Interviewer: How does a binder hold an exposed strand edge beside a greasy patch ringed with charges, most of them negative? That is the problem posed by this site on a DUF1902 domain-containing protein from Aureimonas.

The target sequence is: MSQRPTIFTVTAFRDEEADVWVGSCDAVPMTAESESLDLLLVRLAEMAADLLPDNHPGLDPSSVFLQLSVLQDIGSHAAAA

The starting minibinder, 65 residues long, is: PPMTLEEALREARKLAPGVTVEPFRDSYEAVWRNPEGERVGQLGDTPEEAYEVFRKFIERWRARQ

Co-folded model of the target and the binder:
């Protein structure tokens, strides 16, 4: 009962024109771009650690988790067959 | 040529006078305080990318007002 996760959902999509992943979380709030989802999540976690003390002062940072929500269009990877 | 940090800050302040653009770990972060008082963070790997993330964000934010 003493440890309950606080989950912030990051919504990520591929910006095909810029060839990067764009991730944002309105609840923090924050946005980042990165070439990979792994790095994107690391960067957003670092940003959240910086921003949340100011924006959500009652929140225990050790109980915060980022959840990555990605919609990948399977048709955009045109099948070779 | 890519923007320097000083150029990125100058351009970002044209969009929102209170914004900052500073090094953040191995990247760059634009931070803007919204009308609710929250620090809104936008991150890119270079000063130019941080500026572009901020520009896209602020234009969308204004369109939703």

Designer: Every structure and binding outcome here is predicted rather than measured. At the start, the binder's third strand pairs with the target backbone at Pro29, Thr31 and Glu33. Alongside, the target presents the helical residues Arg43, Glu46, Met47, Asp50, Leu51, Asp54 and Asn55. Each step is compared with the best design so far, the reference.

Interviewer: Does R39W+G41Y, in the third strand, bind more tightly than the starting design?

Designer: No, predicted binding is far weaker. In the reference, binder Arg39 forms salt bridges with target Asp50 and Asp54, while binder Gly41 pairs with the target backbone. The variant has no reliable placement. Lost charge or added bulk could be responsible.

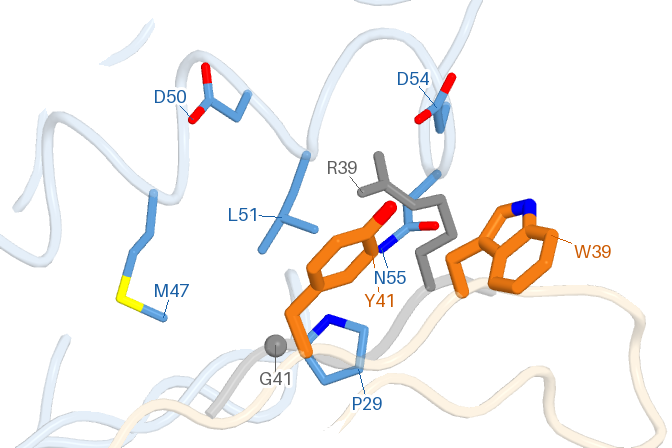
R39W+G41Y, with old side chains gray, new ones orange and target residues blue, including Pro29, Asp50 and Asp54. Each close-up shows one of several predicted models, with close polar atoms joined by dashes; the text goes by what most predictions agree on, which may be fewer bonds.

Interviewer: In the model, does E29V+R39M, in the second and third strands, tighten or loosen the complex?

Designer: It loosens it. Binder Val29 removes a negative charge near target Asp50 but hardly reaches target Met47. Binder Met39 keeps the backbone hydrogen bond to target Asn55 and loses both salt bridges, which may outweigh any relief from repulsion.

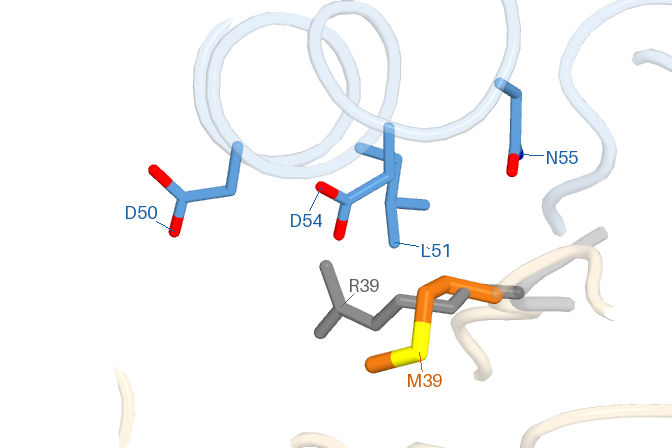
R39M beside target Asp50, Leu51, Asp54 and Asn55.

Interviewer: Is the loop substitution D45Y neutral for binding?

Designer: No, it is predicted to be very detrimental. Binder Asp45 only grazes target Arg43, yet tyrosine leaves the binding mode uncertain. That slight contact doesn't explain so large a loss.

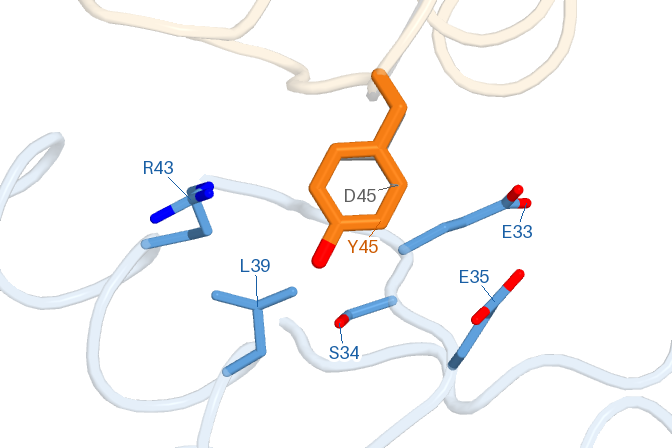
D45Y laid onto the reference pose, near target Glu33, Glu35 and Arg43.

Interviewer: Does R39L+V40H, in the third strand, give tighter binding than the reference?

Designer: No, computed binding is much weaker, with no dependable pose. Leucine cannot make binder Arg39's salt bridges, and histidine puts a polar ring where binder Val40 rests against target Pro29. Either could hurt.

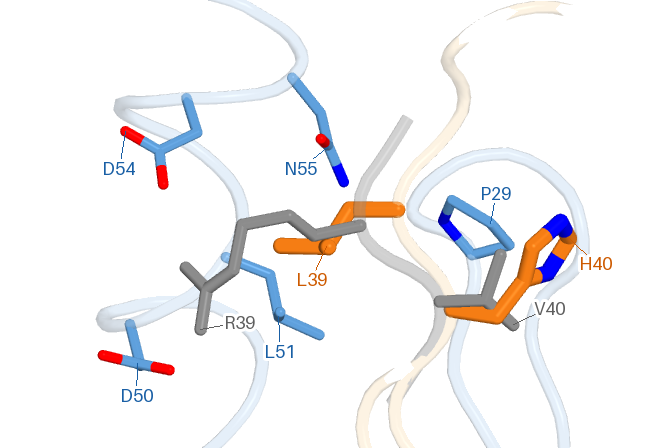
R39L+V40H laid onto the reference pose, near target Pro29, Asp50 and Asp54.

Interviewer: Do the loop substitutions D26W+D45Q tighten or loosen the modelled complex?

Designer: They loosen it greatly, and no convincing arrangement emerges. In the reference, binder Asp26 forms a salt bridge with target Arg43, and binder Asp45 lies near that same arginine. Removing both acids plausibly costs electrostatic attraction.

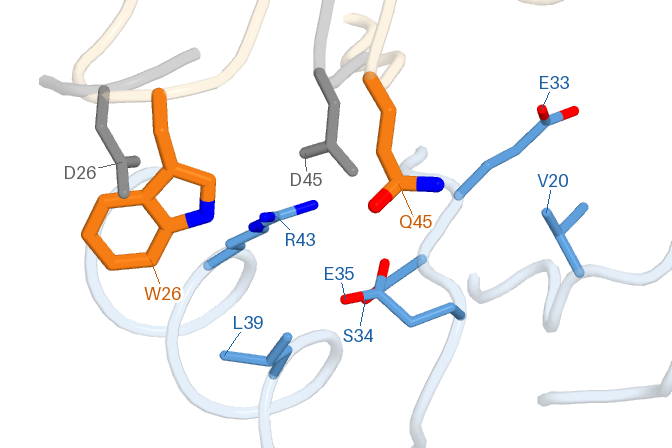
D26W+D45Q with target Glu33, Leu39 and Arg43.

Interviewer: Is V53L, in the second helix, a neutral change?

Designer: No, it's predicted to be beneficial, and it becomes the reference. Binder Val53 lies against target Thr31 and Glu33; leucine keeps both and also reaches Ala32. The longer side chain seems to fill the space over the target strand better. The gain comes even though target Glu33 loses its salt bridge to binder Lys56 and now has binder Glu49 close by.

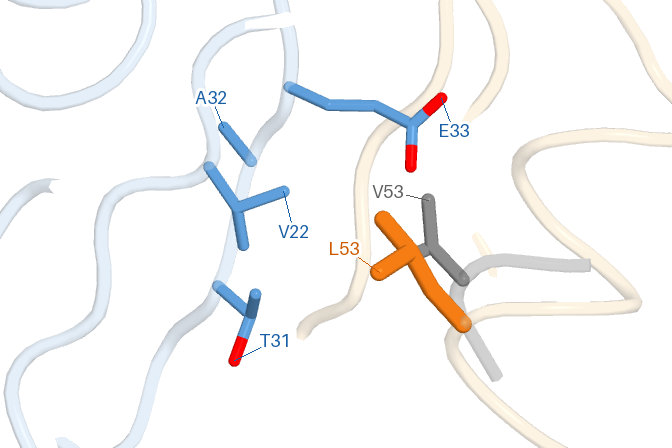
V53L with target Val22, Thr31, Ala32 and Glu33.

Interviewer: Does F24H+E38K, in the first and third strands, bind more tightly than this new reference?

Designer: No, predicted binding is weaker. Binder Phe24 covers target Glu46, Met47 and Asp50, whereas histidine makes no lasting contact. Binder Lys38 still touches target Asn55 but loses the glutamate's contact with target Pro29. Both positions give up packing, so neither can be singled out.

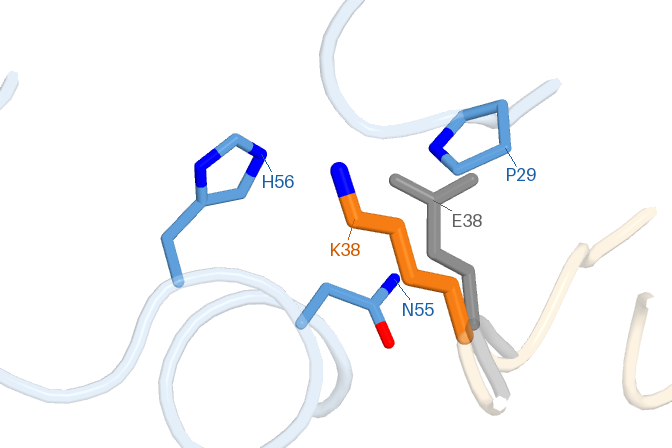
E38K near target Pro29, Asn55 and His56.

Interviewer: Does S27W, in the second strand, make the computed complex tighter or looser?

Designer: Much looser. Binder Ser27 hydrogen-bonds to target Arg43, and with tryptophan the binder cannot be placed reliably. A large ring probably fits poorly where a small hydroxyl meets the arginine.

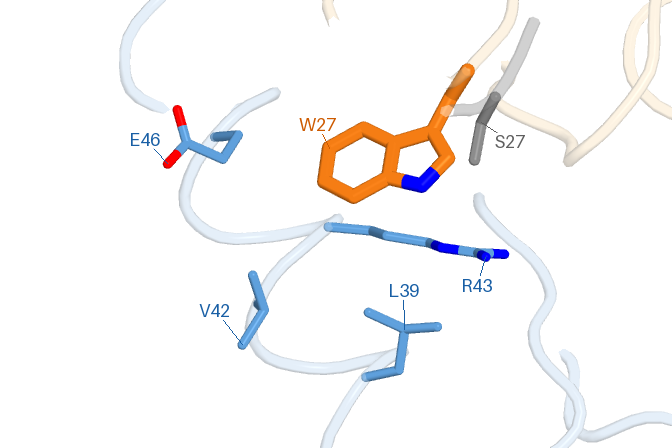
S27W with target Leu39, Val42, Arg43 and Glu46.

Interviewer: Is Q42T, in the third strand, neutral as far as binding goes?

Designer: No, the prediction is strongly unfavorable. Binder Gln42 hydrogen-bonds to target Thr31, and the threonine variant has no well-defined pose. Shorter reach or branching next to the backbone might matter, but the contacts don't settle it.

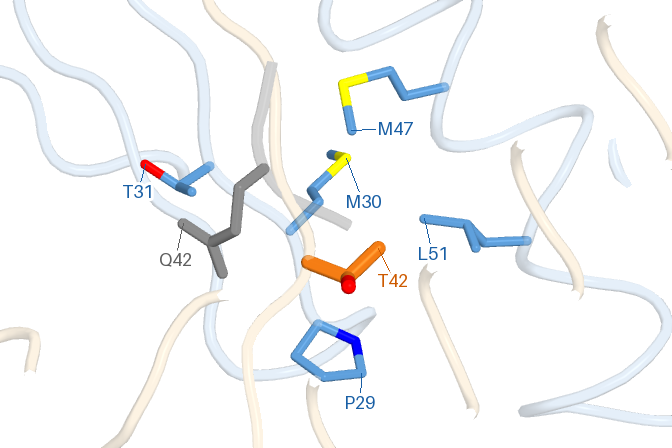
Q42T near target Pro29, Met30 and Thr31.

Interviewer: Does R39M on its own bind more tightly than the reference?

Designer: No, modelled binding is weaker. Binder Met39 still touches target Asp54 and keeps the backbone bond to Asn55. It loses both salt bridges, a hydrogen bond to the backbone of target Asp50 and packing against target Leu51. Binder Lys56 also parts from target Asp15. This isolates position 39 and suggests that a long, uncharged chain cannot replace arginine between these acids.

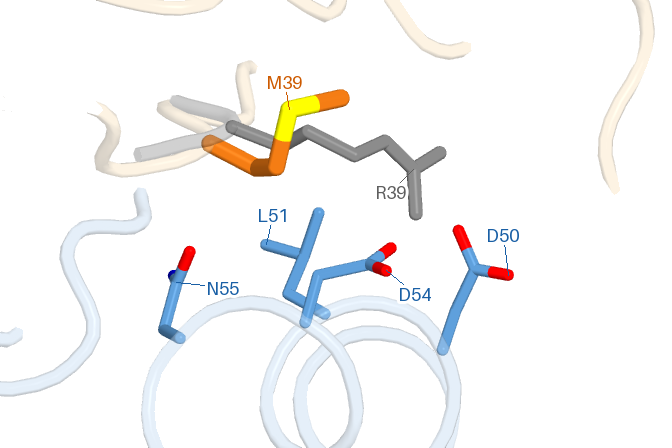
R39M with target Asp50, Leu51, Asp54 and Asn55.

Interviewer: In the model, does E29D+R39L tighten or loosen the complex?

Designer: It loosens it considerably. Binder Asp29 stays near the like charge of target Asp50 while losing contact with Met47. Binder Leu39 sits against target Leu51 and Asp54 but cannot pair charges. A new salt bridge from binder Arg33 to target Asp54 apparently doesn't compensate.

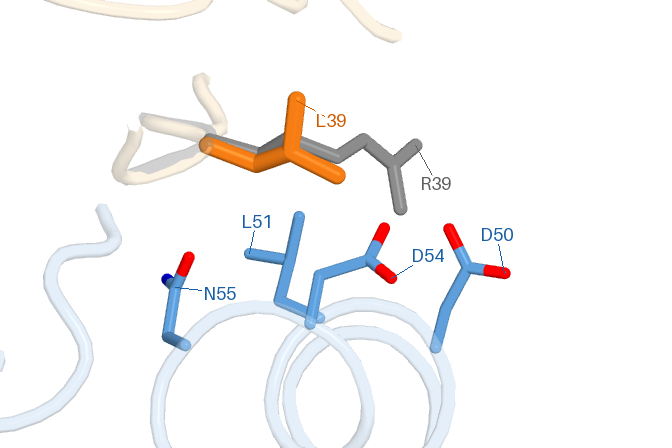
R39L beside target Asp50, Leu51, Asp54 and Asn55.

Interviewer: Is F24L+E38Y a neutral pair?

Designer: No, it is computed to be highly detrimental. Binder Tyr38 preserves the contacts with target Pro29 and Asn55, while binder Leu24 only brushes target Glu46 and Met47. Losing the phenylalanine's broad face is a plausible cause, though the pair doesn't isolate it.

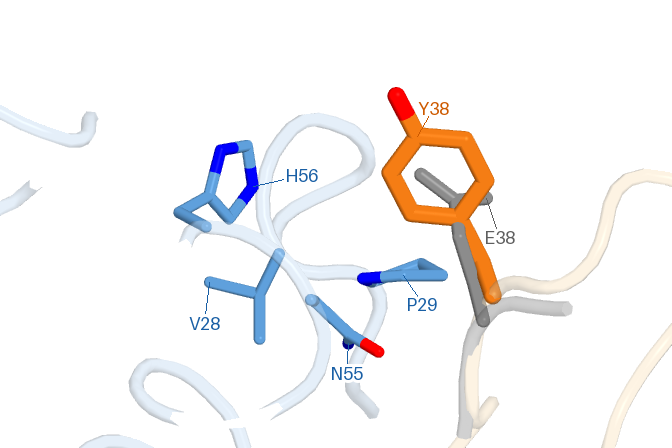
E38Y with target Val28, Pro29, Asn55 and His56.

Interviewer: Does L43V, in the binder's third strand, strengthen binding?

Designer: No, predicted binding is far weaker. Valine keeps the backbone bonds to target Thr31 and Glu33 and still meets target Arg43 and Met47, but no longer reaches Ala32. The shorter, branched side chain probably leaves a gap between the target's strand and helix.

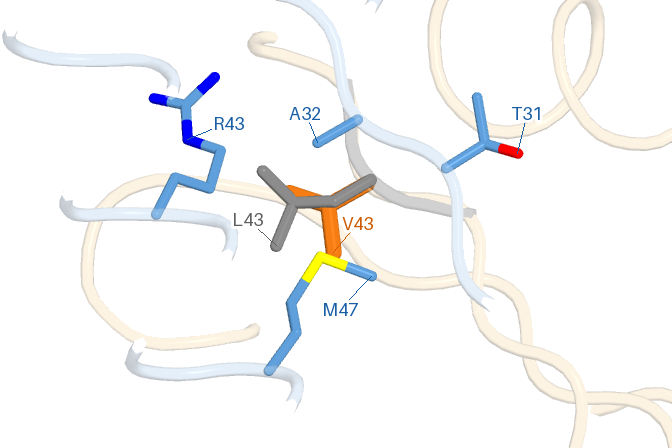
L43V among target Thr31, Ala32, Arg43 and Met47.

Interviewer: Does G41L, on the same strand, tighten or loosen the modelled complex?

Designer: It tightens it, and joins V53L in the reference. Binder Gly41 offers only backbone bonds, to target Pro29 and Thr31. Leucine keeps the latter and reaches target Met47 and Leu51, probably burying that greasy patch.

Other contacts shift too. Binder Phe57 now meets target Pro29, and binder Arg60 and Arg64 form salt bridges with target Asp26. Meanwhile, binder Phe24 loses its packing against target Glu46 and Met47, as does binder Arg25 against Glu46.

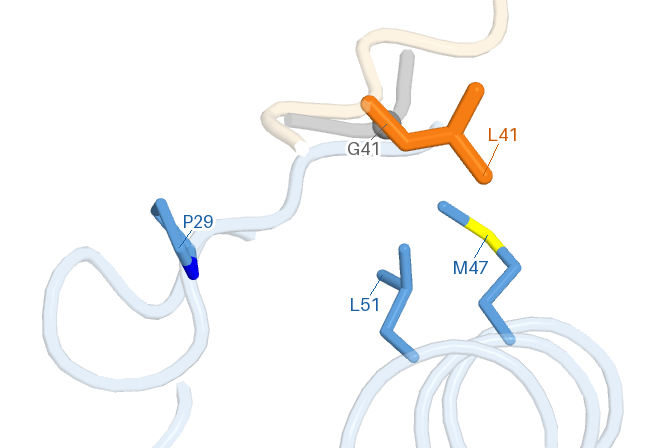
G41L with target Pro29, Met47 and Leu51.

Interviewer: Is Q42N+E49D, in the third strand and second helix, neutral?

Designer: No, it's predicted to help, and both substitutions enter the reference. Binder Asn42 only skims target Thr31, giving up the glutamine's hydrogen bond, so losing that bond is unlikely to explain Q42T by itself. Binder Asp49 remains beside target Glu33 but, unlike the glutamate, stays clear of target Asp15, which forms a salt bridge with binder Lys56 again. Reduced repulsion is a reasonable reading, though neither substitution is tested alone.

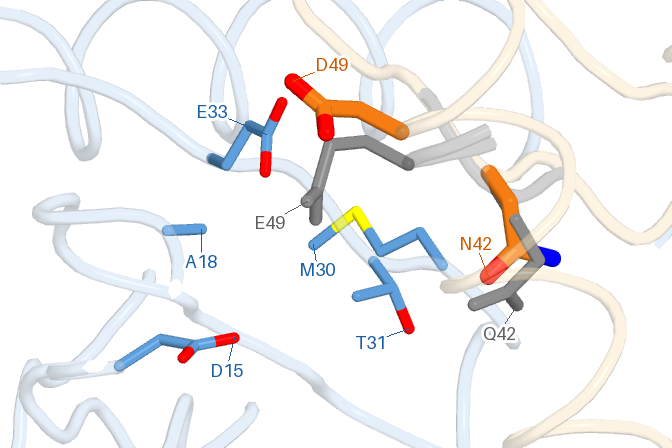
Q42N+E49D near target Asp15, Thr31 and Glu33.

Interviewer: Does F57N, in the second helix, bind more tightly than that reference?

Designer: No, computed binding is much weaker. Binder Phe57 rests on target Pro29, whereas asparagine makes only a glancing contact with target Thr31. The salt bridge from binder Lys56 to target Asp15 also goes. An aromatic face suits a proline ring, and a small amide presumably cannot cover it.

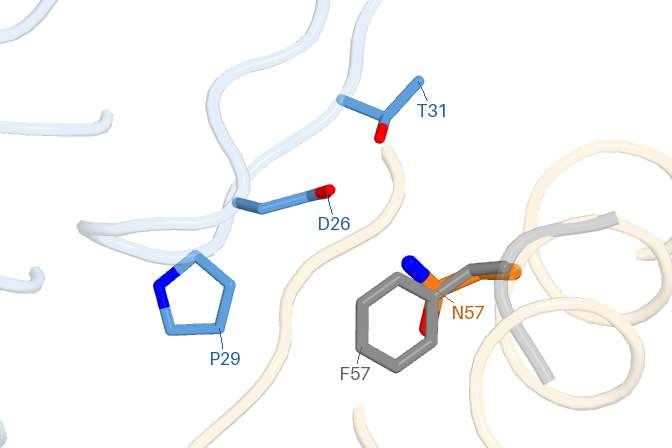
F57N with target Asp26, Pro29 and Thr31.

Interviewer: Does E29F+R39K tighten or loosen the predicted complex?

Designer: It loosens it sharply. Binder Glu29 has no persistent target contact in this reference. Phenylalanine there reaches target Met47, but binder Leu41 loses that same contact, suggesting competition for space. Binder Lys39, although positive, makes neither of the arginine's salt bridges. Both substitutions may contribute.

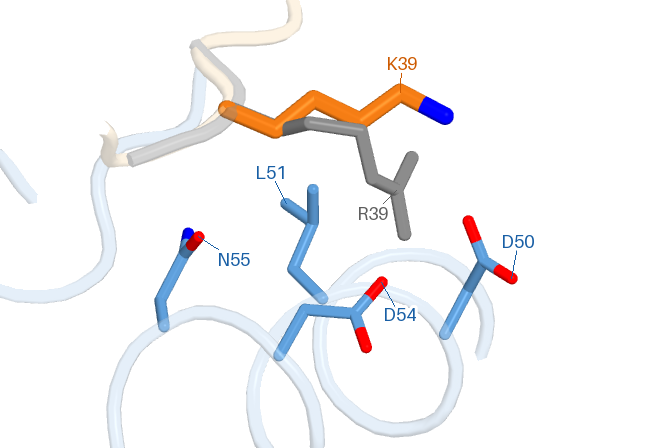
R39K beside target Asp50, Leu51, Asp54 and Asn55.

Interviewer: Which design is best overall?

Designer: The one carrying G41L+Q42N+E49D+V53L. It is predicted to bind far better than the start, and its interface is modelled with confidence.

Its sequence is: PPMTLEEALREARKLAPGVTVEPFRDSYEAVWRNPEGERVLNLGDTPEDAYELFRKFIERWRARQ

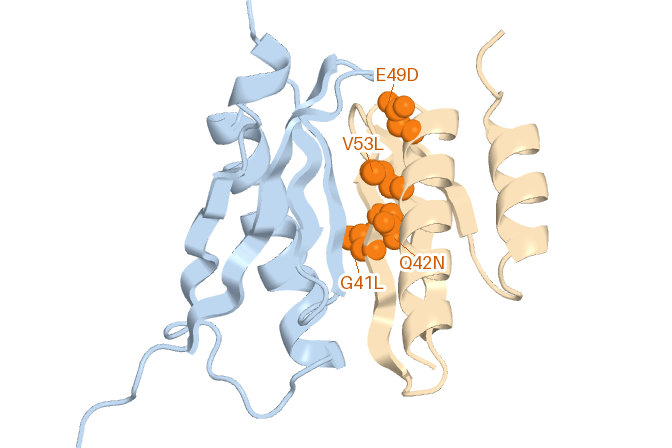
The final complex, with the target pale blue, the binder pale orange and side chains that differ from the start as orange spheres.

Interviewer: What does this target want from a binder?

Designer: The predictions favor a strand paired with target Thr31 and Glu33, supported by hydrophobic side chains with enough reach. That means leucines at binder positions 41 and 43, together covering target Ala32, Met47 and Leu51, another leucine at 53 over the target strand, and phenylalanine at 57 against target Pro29.

Around that core, they favor arginine at binder position 39 for target Asp50 and Asp54, and a small hydrogen-bonding residue at 27 for target Arg43. The final model also pairs binder Lys56 with target Asp15, and binder Arg60 and Arg64 with target Asp26, though no step varies those positions. The shorter Asn42 and Asp49 of the binder are favored as a pair.

The binder changes they disfavor are replacing Arg39, shortening Leu43, trading Phe57 for a small polar residue, placing threonine at 42, and putting large aromatic rings at 27 or 45.